# Mutating an antibody against an archaeal nucleoside 2-deoxyribosyltransferase

Target, nucleoside 2-deoxyribosyltransferase: MKKVFIGQAVTGQDIESLKKEMERVYSALSQAGYKPYSTLEEEGRNKFQKAGDWIRHAFETIDKHDIFLAIVRTEHRSEGMLMEIGYVLSKKKKLVLAINKNVKNSYLADVADEVIEWETLDELESKLEKLKI

Starting antibody Fv, with heavy (HC) and light (LC) chains each numbered sequentially: VH: EVQLQESGPSLVKPSQTLSLTCSVTGDSVDDVFWSWIRKFPGNKLEYMGYIRDKEDIYYHPSLKSRISITRDTSKNQYYLQLNSVTTEDTATYYCARFTMDYWGQGTSVTVSS VL: DIVLTQSPATLSVTPGDSVSLSCRASQSVIRILHWYQQKSHESPRLLIKYASRLESGIPSRFSGSGSGTDFTLSINSVETEDFGMYFCQQNYELPFTFGGGTKLEIK

The predicted pose of the binder on its target:
Amino acid sequence: MKKVFIGQAVTGQDIESLKKEMERVYSALSQAGYKPYSTLEEEGRNKFQKAGDWIRHAFETIDKHDIFLAIVRTEHRSEGMLMEIGYVLSKKKKLVLAINKNVKNSYLADVADEVIEWETLDELESKLEKLKI
Amino acid sequence: EVQLQESGPSLVKPSQTLSLTCSVTGDSVDDVFWSWIRKFPGNKLEYMGYIRDKEDIYYHPSLKSRISITRDTSKNQYYLQLNSVTTEDTATYYCARFTMDYWGQGTSVTVSS
Amino acid sequence: DIVLTQSPATLSVTPGDSVSLSCRASQSVIRILHWYQQKSHESPRLLIKYASRLESGIPSRFSGSGSGTDFTLSINSVETEDFGMYFCQQNYELPFTFGGGTKLEIK
């Protein structure tokens, strides 16, 4: 069963709403036969005093996964997610981009191995349930 | 409505091969995952494996040397083959959709001389 | 392998009682944990998927909660048709595993 690391912007999000959304994302990926993971599942996020230590931990975790799934909801680009994508590209790891249709002027689609466009959470869930990579 | 039905022998001799068929109606065997599960005497359930296609098959490590799961999309069926059975393979065998929302009724298989 | 430990092994109750069944995972399964009922000579019946989502056609007296390693199936006002075996199952990591079950029986 292929392991999927999910990268996304967390800053500026309602955390409880994001957790609910991610439960649907996890369920969809599980139904499609993948083992999903994101940093939202990390207990003890406070064990890292510096943001740089968190990013290096993320790289080590990405190394243990087969696929990186980037979820882009808005025009905002988190530094952490961009560094993770750069790491993924340098390691030649599979990059899947799930990008909201309302996002303009993104070059991420040009570097992704697969692109999933979505508008609503229902649409994203439906497409992830059928993901075959 | 999705329905699954197991068929095959109820009695198999030790060292022989157990072969079961799962017939699926109301859904296509193609492009989704399908599972085999067994329940031992004493209510222990074991997940045996799944198939989606020839490149996406899983077998439980304890069974890997003797199990085969295959499919025939033209008949909308998938199959379990378990080689070199012993009395410890006596169980009720279920086919189920990967998400385990639909199960067959189960077929009782006894391995005995 | 992820071990699912169910407790209690047997739960004796009177119809009308409310009960909670526990399932503990040896490591996190996030919320990819399902609950099944199995009566004698029947197939397992899915009750709750993904820890808390009630399956279509299942009475609302059933509910599920939890995430990570600690999960609960609750039955509010047990009815006579609810007696039987209850299993939790994780679909997060292969091999997928089942709990040992809780027998719900009449007191």

All structures and effects on binding described here are computed predictions, not laboratory measurements.

## Design 1

Does the HC p.Phe98Tyr + LC p.Tyr92His variant bind less well than the starting design?

Result: Yes, it is predicted to bind far less well, and both mutations are dropped. Originally, HC Phe98 rests against target Gly33, while LC Tyr92 lies against target Lys35 and Pro36 and hydrogen-bonds to the latter's backbone. The variant cannot be placed reliably on the target, and neither mutation can be singled out.

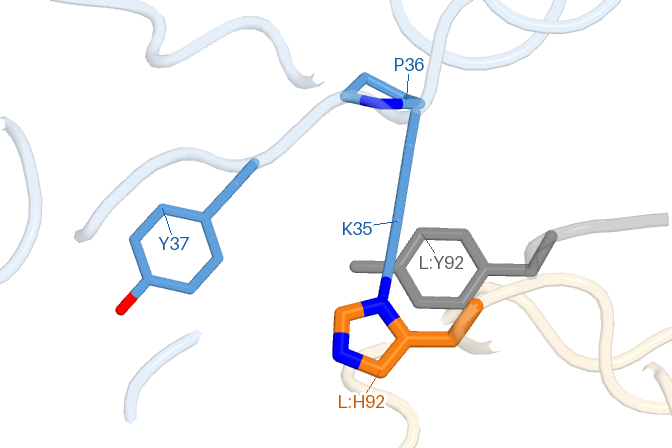
LC p.Tyr92His, with the old side chain gray, the new one orange, and target Lys35, Pro36 and Tyr37 blue. Dashes in these pictures mark polar contacts in a single prediction; the text goes by what most predictions agree on, which may be fewer bonds.

## Design 2

Could you say whether LC p.Arg31Lys is favourable for binding?

Result: Yes, it is predicted to be favourable, and this becomes the best design so far. Lysine keeps both the packing and the salt bridge that arginine makes with target Glu23, so the contacts do not explain the gain.

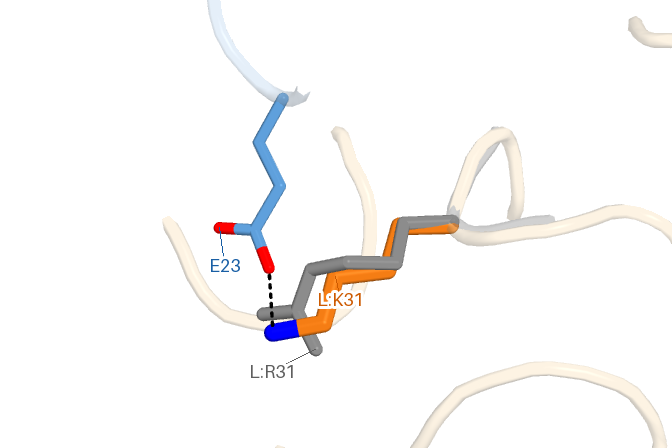
LC p.Arg31Lys beside target Glu23.

## Design 3

Suppose HC p.Asp31Asn is present. Does the antibody become a poorer binder?

Result: No, it is modelled as about equal to the best design so far, which stands. The neutral amide loses the salt bridge to target Lys132, while LC Arg53 gains one to target Glu125, possibly compensating.

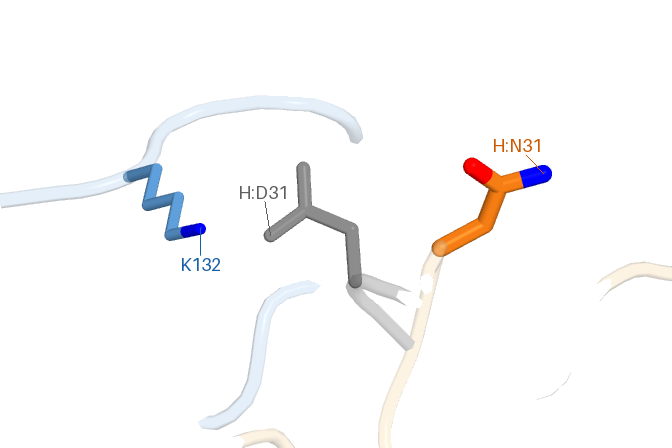
HC p.Asp31Asn with target Lys132.

## Design 4

How does LC p.Tyr92Trp + LC p.Leu94Met rate as a change to binding?

Result: Very harmful, the prediction says, and the pair is discarded. LC Trp92 covers target Pro36 as well as Lys35, and LC Met94, like leucine, meets target Met1. HC Tyr50 gains a hydrogen bond to that residue's backbone. However, HC Asp53 loses its salt bridge to target Lys132, and LC Ile30 and Ile32 part from target Tyr26 and Pro36, respectively. The new side chains may shift how the antibody sits.

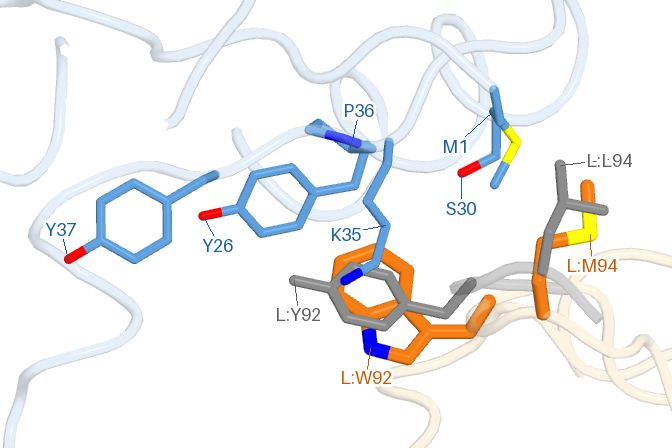
LC p.Tyr92Trp + LC p.Leu94Met among target residues including Met1, Tyr26, Lys35 and Pro36.

## Design 5

Does the LC p.Glu93Asp variant bind less well than the best design so far?

Result: No, it is expected to bind about as well, and the mutation is not adopted here. The shorter acid keeps the salt bridge to target Lys35 and also nestles against it, suggesting that either length serves.

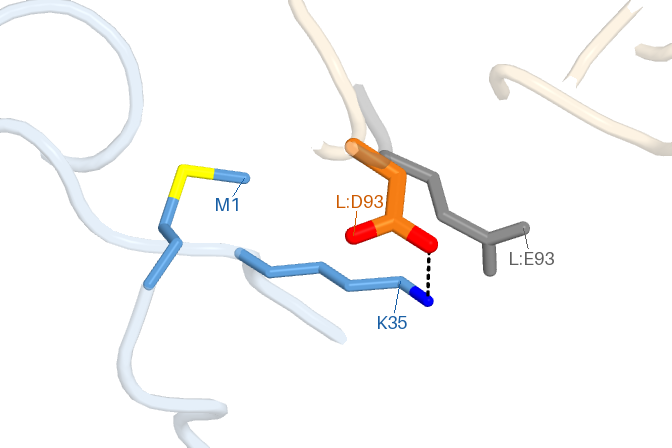
LC p.Glu93Asp with target Met1 and Lys35.

## Design 6

Is HC p.Arg52Tyr + LC p.Asn91Ser a favourable change?

Result: No, it is predicted to be strongly unfavourable and is rejected. HC Arg52 lies against target Lys132 despite their like charges, and LC Asn91 grazes target Ser30. Removing that repulsion might seem helpful, but the variant yields no trustworthy complex, leaving the cause unresolved.

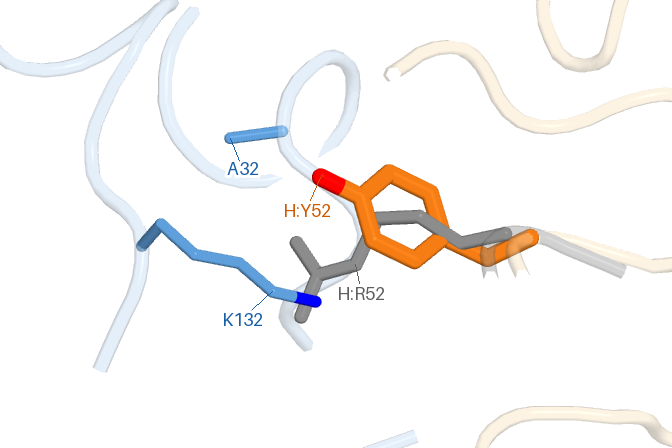
HC p.Arg52Tyr with target Ala32 and Lys132.

## Design 7

Suppose the antibody carries HC p.Phe33Asp + LC p.Ile30Leu + LC p.Phe96Ile. Is it a poorer binder?

Result: Yes, a poorer one in the prediction, so none is kept. HC Asp33 loses phenylalanine's contact with target Gly33, and LC Ile96 no longer reaches target Met1. LC Leu30 still meets target Tyr26 and Glu41. Elsewhere, HC Asp31 and Arg52 leave target Lys132. New hydrogen bonds, from HC Arg52 to the target Ala32 backbone and from LC Asn91 to target Ser30, apparently cannot offset these losses.

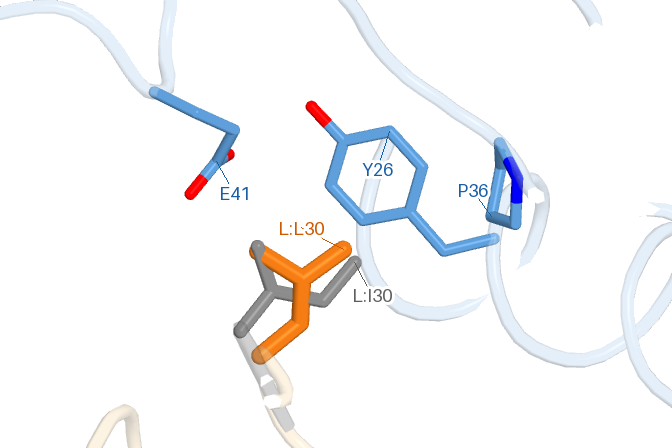
LC p.Ile30Leu with target Tyr26, Pro36 and Glu41.

## Design 8

How would you rate HC p.Phe98Lys for binding?

Result: Most likely harmful, as modelled, so phenylalanine stays. Lysine trades the ring's contact with target Gly33 for packing against target Gln31 and a hydrogen bond to its backbone. HC Thr99 loses target Gln31 and HC Asp31 loses its salt bridge to target Lys132, though LC Arg53 gains one to target Glu125. A long, charged side chain without an acidic partner may suit this spot poorly.

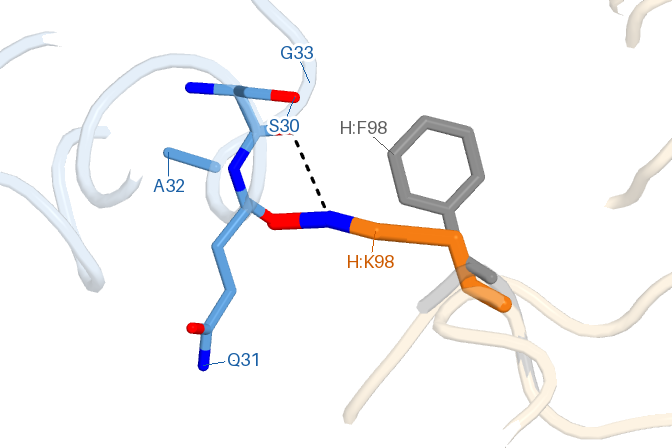
HC p.Phe98Lys with target Ser30, Gln31, Ala32 and Gly33.

## Design 9

Does the HC p.Met100Leu + LC p.Asn91Pro variant bind less well than the best design so far?

Result: No, it is predicted to bind better, and both mutations carry forward. Neither residue at HC 100 holds a steady target contact, and LC 91 only brushes target Ser30 before and after. HC Phe33 even loses its packing against target Gly33. The contacts offer no explanation, although the pair might steady the third binding loop of each chain.

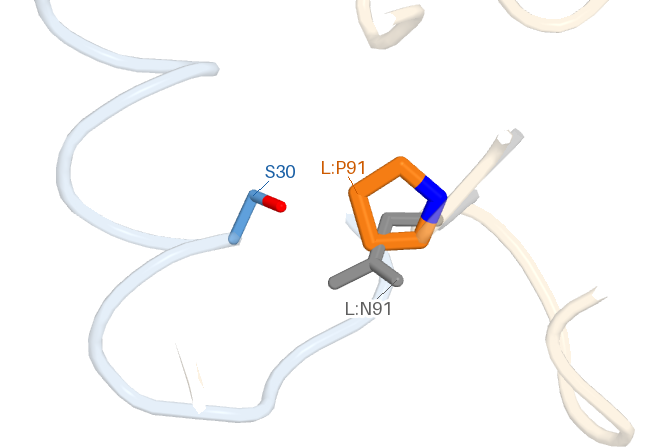
LC p.Asn91Pro beside target Ser30.

## Design 10

Could you say whether HC p.Arg52Ser + HC p.Asp53Glu + HC p.Phe98Val favours binding?

Result: No, computed binding is far worse, and all three are dropped. Beforehand, HC Arg52 touches target Lys132, HC Asp53 forms a salt bridge with it, and HC Phe98 covers target Gly33. Disturbing both patches may be too much, but the variant's placement is too uncertain to tell.

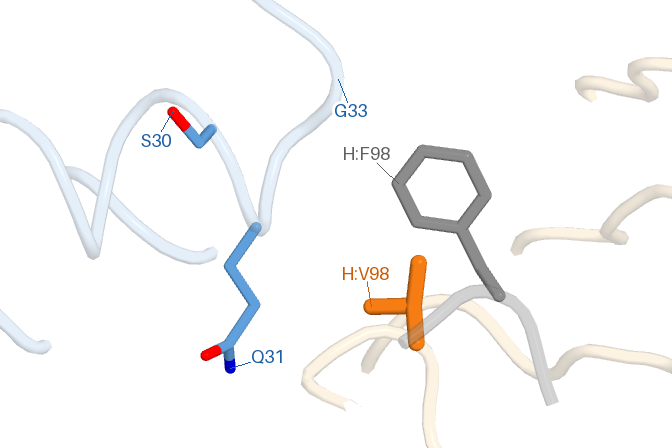
HC p.Phe98Val with target Ser30, Gln31 and Gly33.

## Design 11

Suppose LC p.Ile30Leu is introduced alone. Does binding suffer?

Result: No, predicted binding is about as good as before, and isoleucine stays. Both hydrophobic isomers fit against target Tyr26 and Glu41, though LC Tyr92 slips off target Pro36. This suggests that the setback in design 7 involves its other mutations.

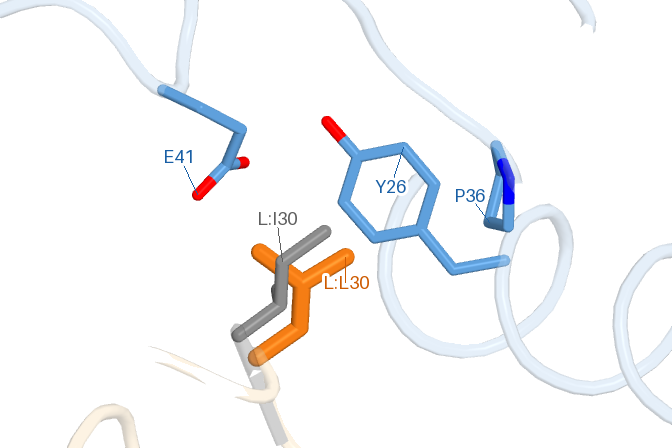
LC p.Ile30Leu with target Tyr26, Pro36 and Glu41.

## Design 12

How does HC p.Phe98Leu + HC p.Thr99Leu rate?

Result: It is expected to harm binding and is not kept. HC Leu98 only skims target Gly33, where phenylalanine sits snugly, while HC Leu99 preserves threonine's contact with target Gln31. The charge of HC Arg52 also moves away from target Lys132. Two leucines may fit this loop awkwardly, but their effects cannot be separated.

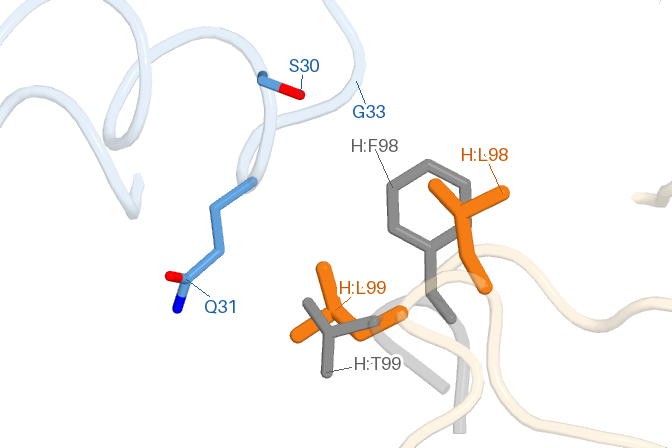
HC p.Phe98Leu + HC p.Thr99Leu with target Ser30, Gln31 and Gly33.

## Design 13

Does the LC p.Glu93Met variant bind less well than the best design so far?

Result: Yes, far less well in the prediction, and it is rejected. Glutamate lies along target Lys35 and forms a salt bridge that uncharged methionine cannot make. No dependable bound structure emerges. Since aspartate is tolerated, the negative charge is probably what matters.

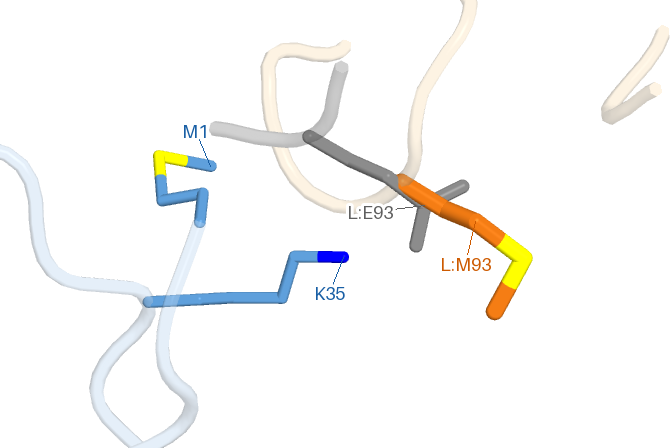
LC p.Glu93Met with target Met1 and Lys35.

## Design 14

Is LC p.Tyr92Lys favourable for binding?

Result: No, it is modelled as highly unfavourable, so tyrosine stays. Its ring rests on target Lys35 and Pro36, whereas the lysine variant finds no convincing position on the target. Charge repulsion may contribute, but the histidine and tryptophan designs also fare badly, hinting that tyrosine's particular shape matters.

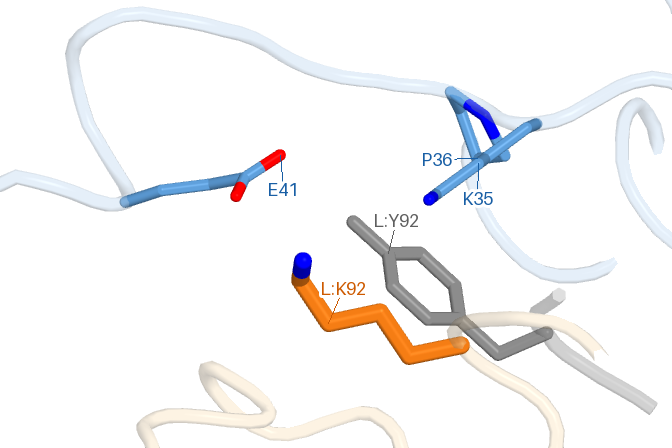
LC p.Tyr92Lys with target Lys35, Pro36 and Glu41.

## Design 15

Suppose HC p.Phe33Leu + HC p.Phe98Ala + LC p.Glu93Asp is present. Is the antibody a poorer binder?

Result: No, it is predicted to be a better one, and all three are kept. HC Phe33 only grazes target Ala32, but leucine settles against target Gly33. HC Ala98 gives up that glycine and lightly touches target Gln31, while LC Asp93 retains the packing and salt bridge with target Lys35.

HC Arg52 leaves the like-charged target Lys132 and hydrogen-bonds to the target Ala32 backbone. HC Tyr50 gains packing and a backbone hydrogen bond with target Met1. Smaller side chains may let the heavy chain settle closer, though no single mutation can take the credit.

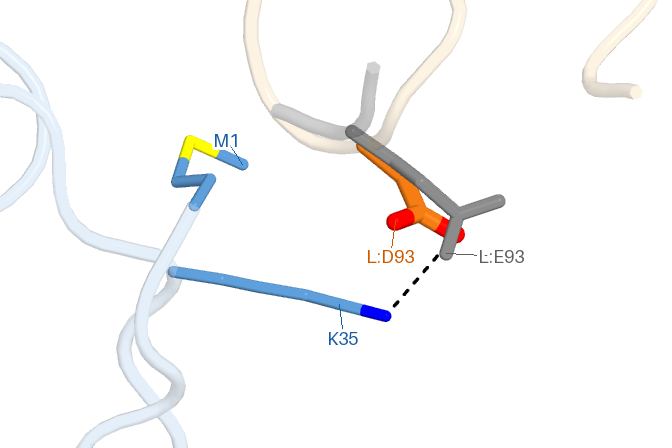
LC p.Glu93Asp with target Met1 and Lys35.

## Which design is best overall?

Design 15 is predicted to bind far better than the start, with a confidently modelled interface. It carries HC p.Phe33Leu + HC p.Phe98Ala + HC p.Met100Leu + LC p.Arg31Lys + LC p.Asn91Pro + LC p.Glu93Asp.

Final sequence: VH: EVQLQESGPSLVKPSQTLSLTCSVTGDSVDDVLWSWIRKFPGNKLEYMGYIRDKEDIYYHPSLKSRISITRDTSKNQYYLQLNSVTTEDTATYYCARATLDYWGQGTSVTVSS VL: DIVLTQSPATLSVTPGDSVSLSCRASQSVIKILHWYQQKSHESPRLLIKYASRLESGIPSRFSGSGSGTDFTLSINSVETEDFGMYFCQQPYDLPFTFGGGTKLEIK

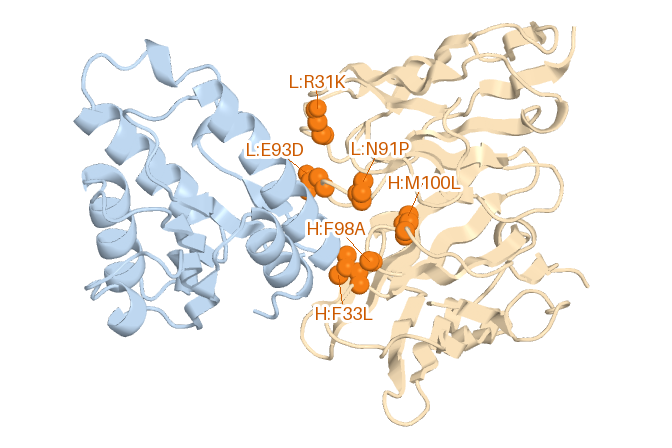
The final complex, with the target pale blue, the antibody pale orange, and side chains that differ from the start as orange spheres.

## What does this target want from a binder?

The predictions most clearly favour an acid at LC 93 and tyrosine at LC 92, both against target Lys35. They prefer lysine to arginine at LC 31, opposite target Glu23. Hydrophobic packing surrounds these: isoleucine or leucine at LC 30 on target Tyr26, LC Ile32 on target Pro36, and LC Leu94 and Phe96 on target Met1. LC Tyr50 and Arg53 add hydrogen bonds at target Ser27.

In the heavy chain, the favoured arrangement combines Leu33 with a small Ala98, while HC Tyr50 and Arg52 hydrogen-bond to the target backbone. HC Asp31 pairs with target Lys132 but appears replaceable. HC Leu100 and LC Pro91 help as a pair despite little target contact.

The predictions argue against removing the charge at LC 93, replacing LC Tyr92, or putting lysine at HC 98. Replacing HC Arg52, or losing the hydrophobic contacts at HC 33 and LC 96, also looks risky, though that evidence comes only from combined mutations.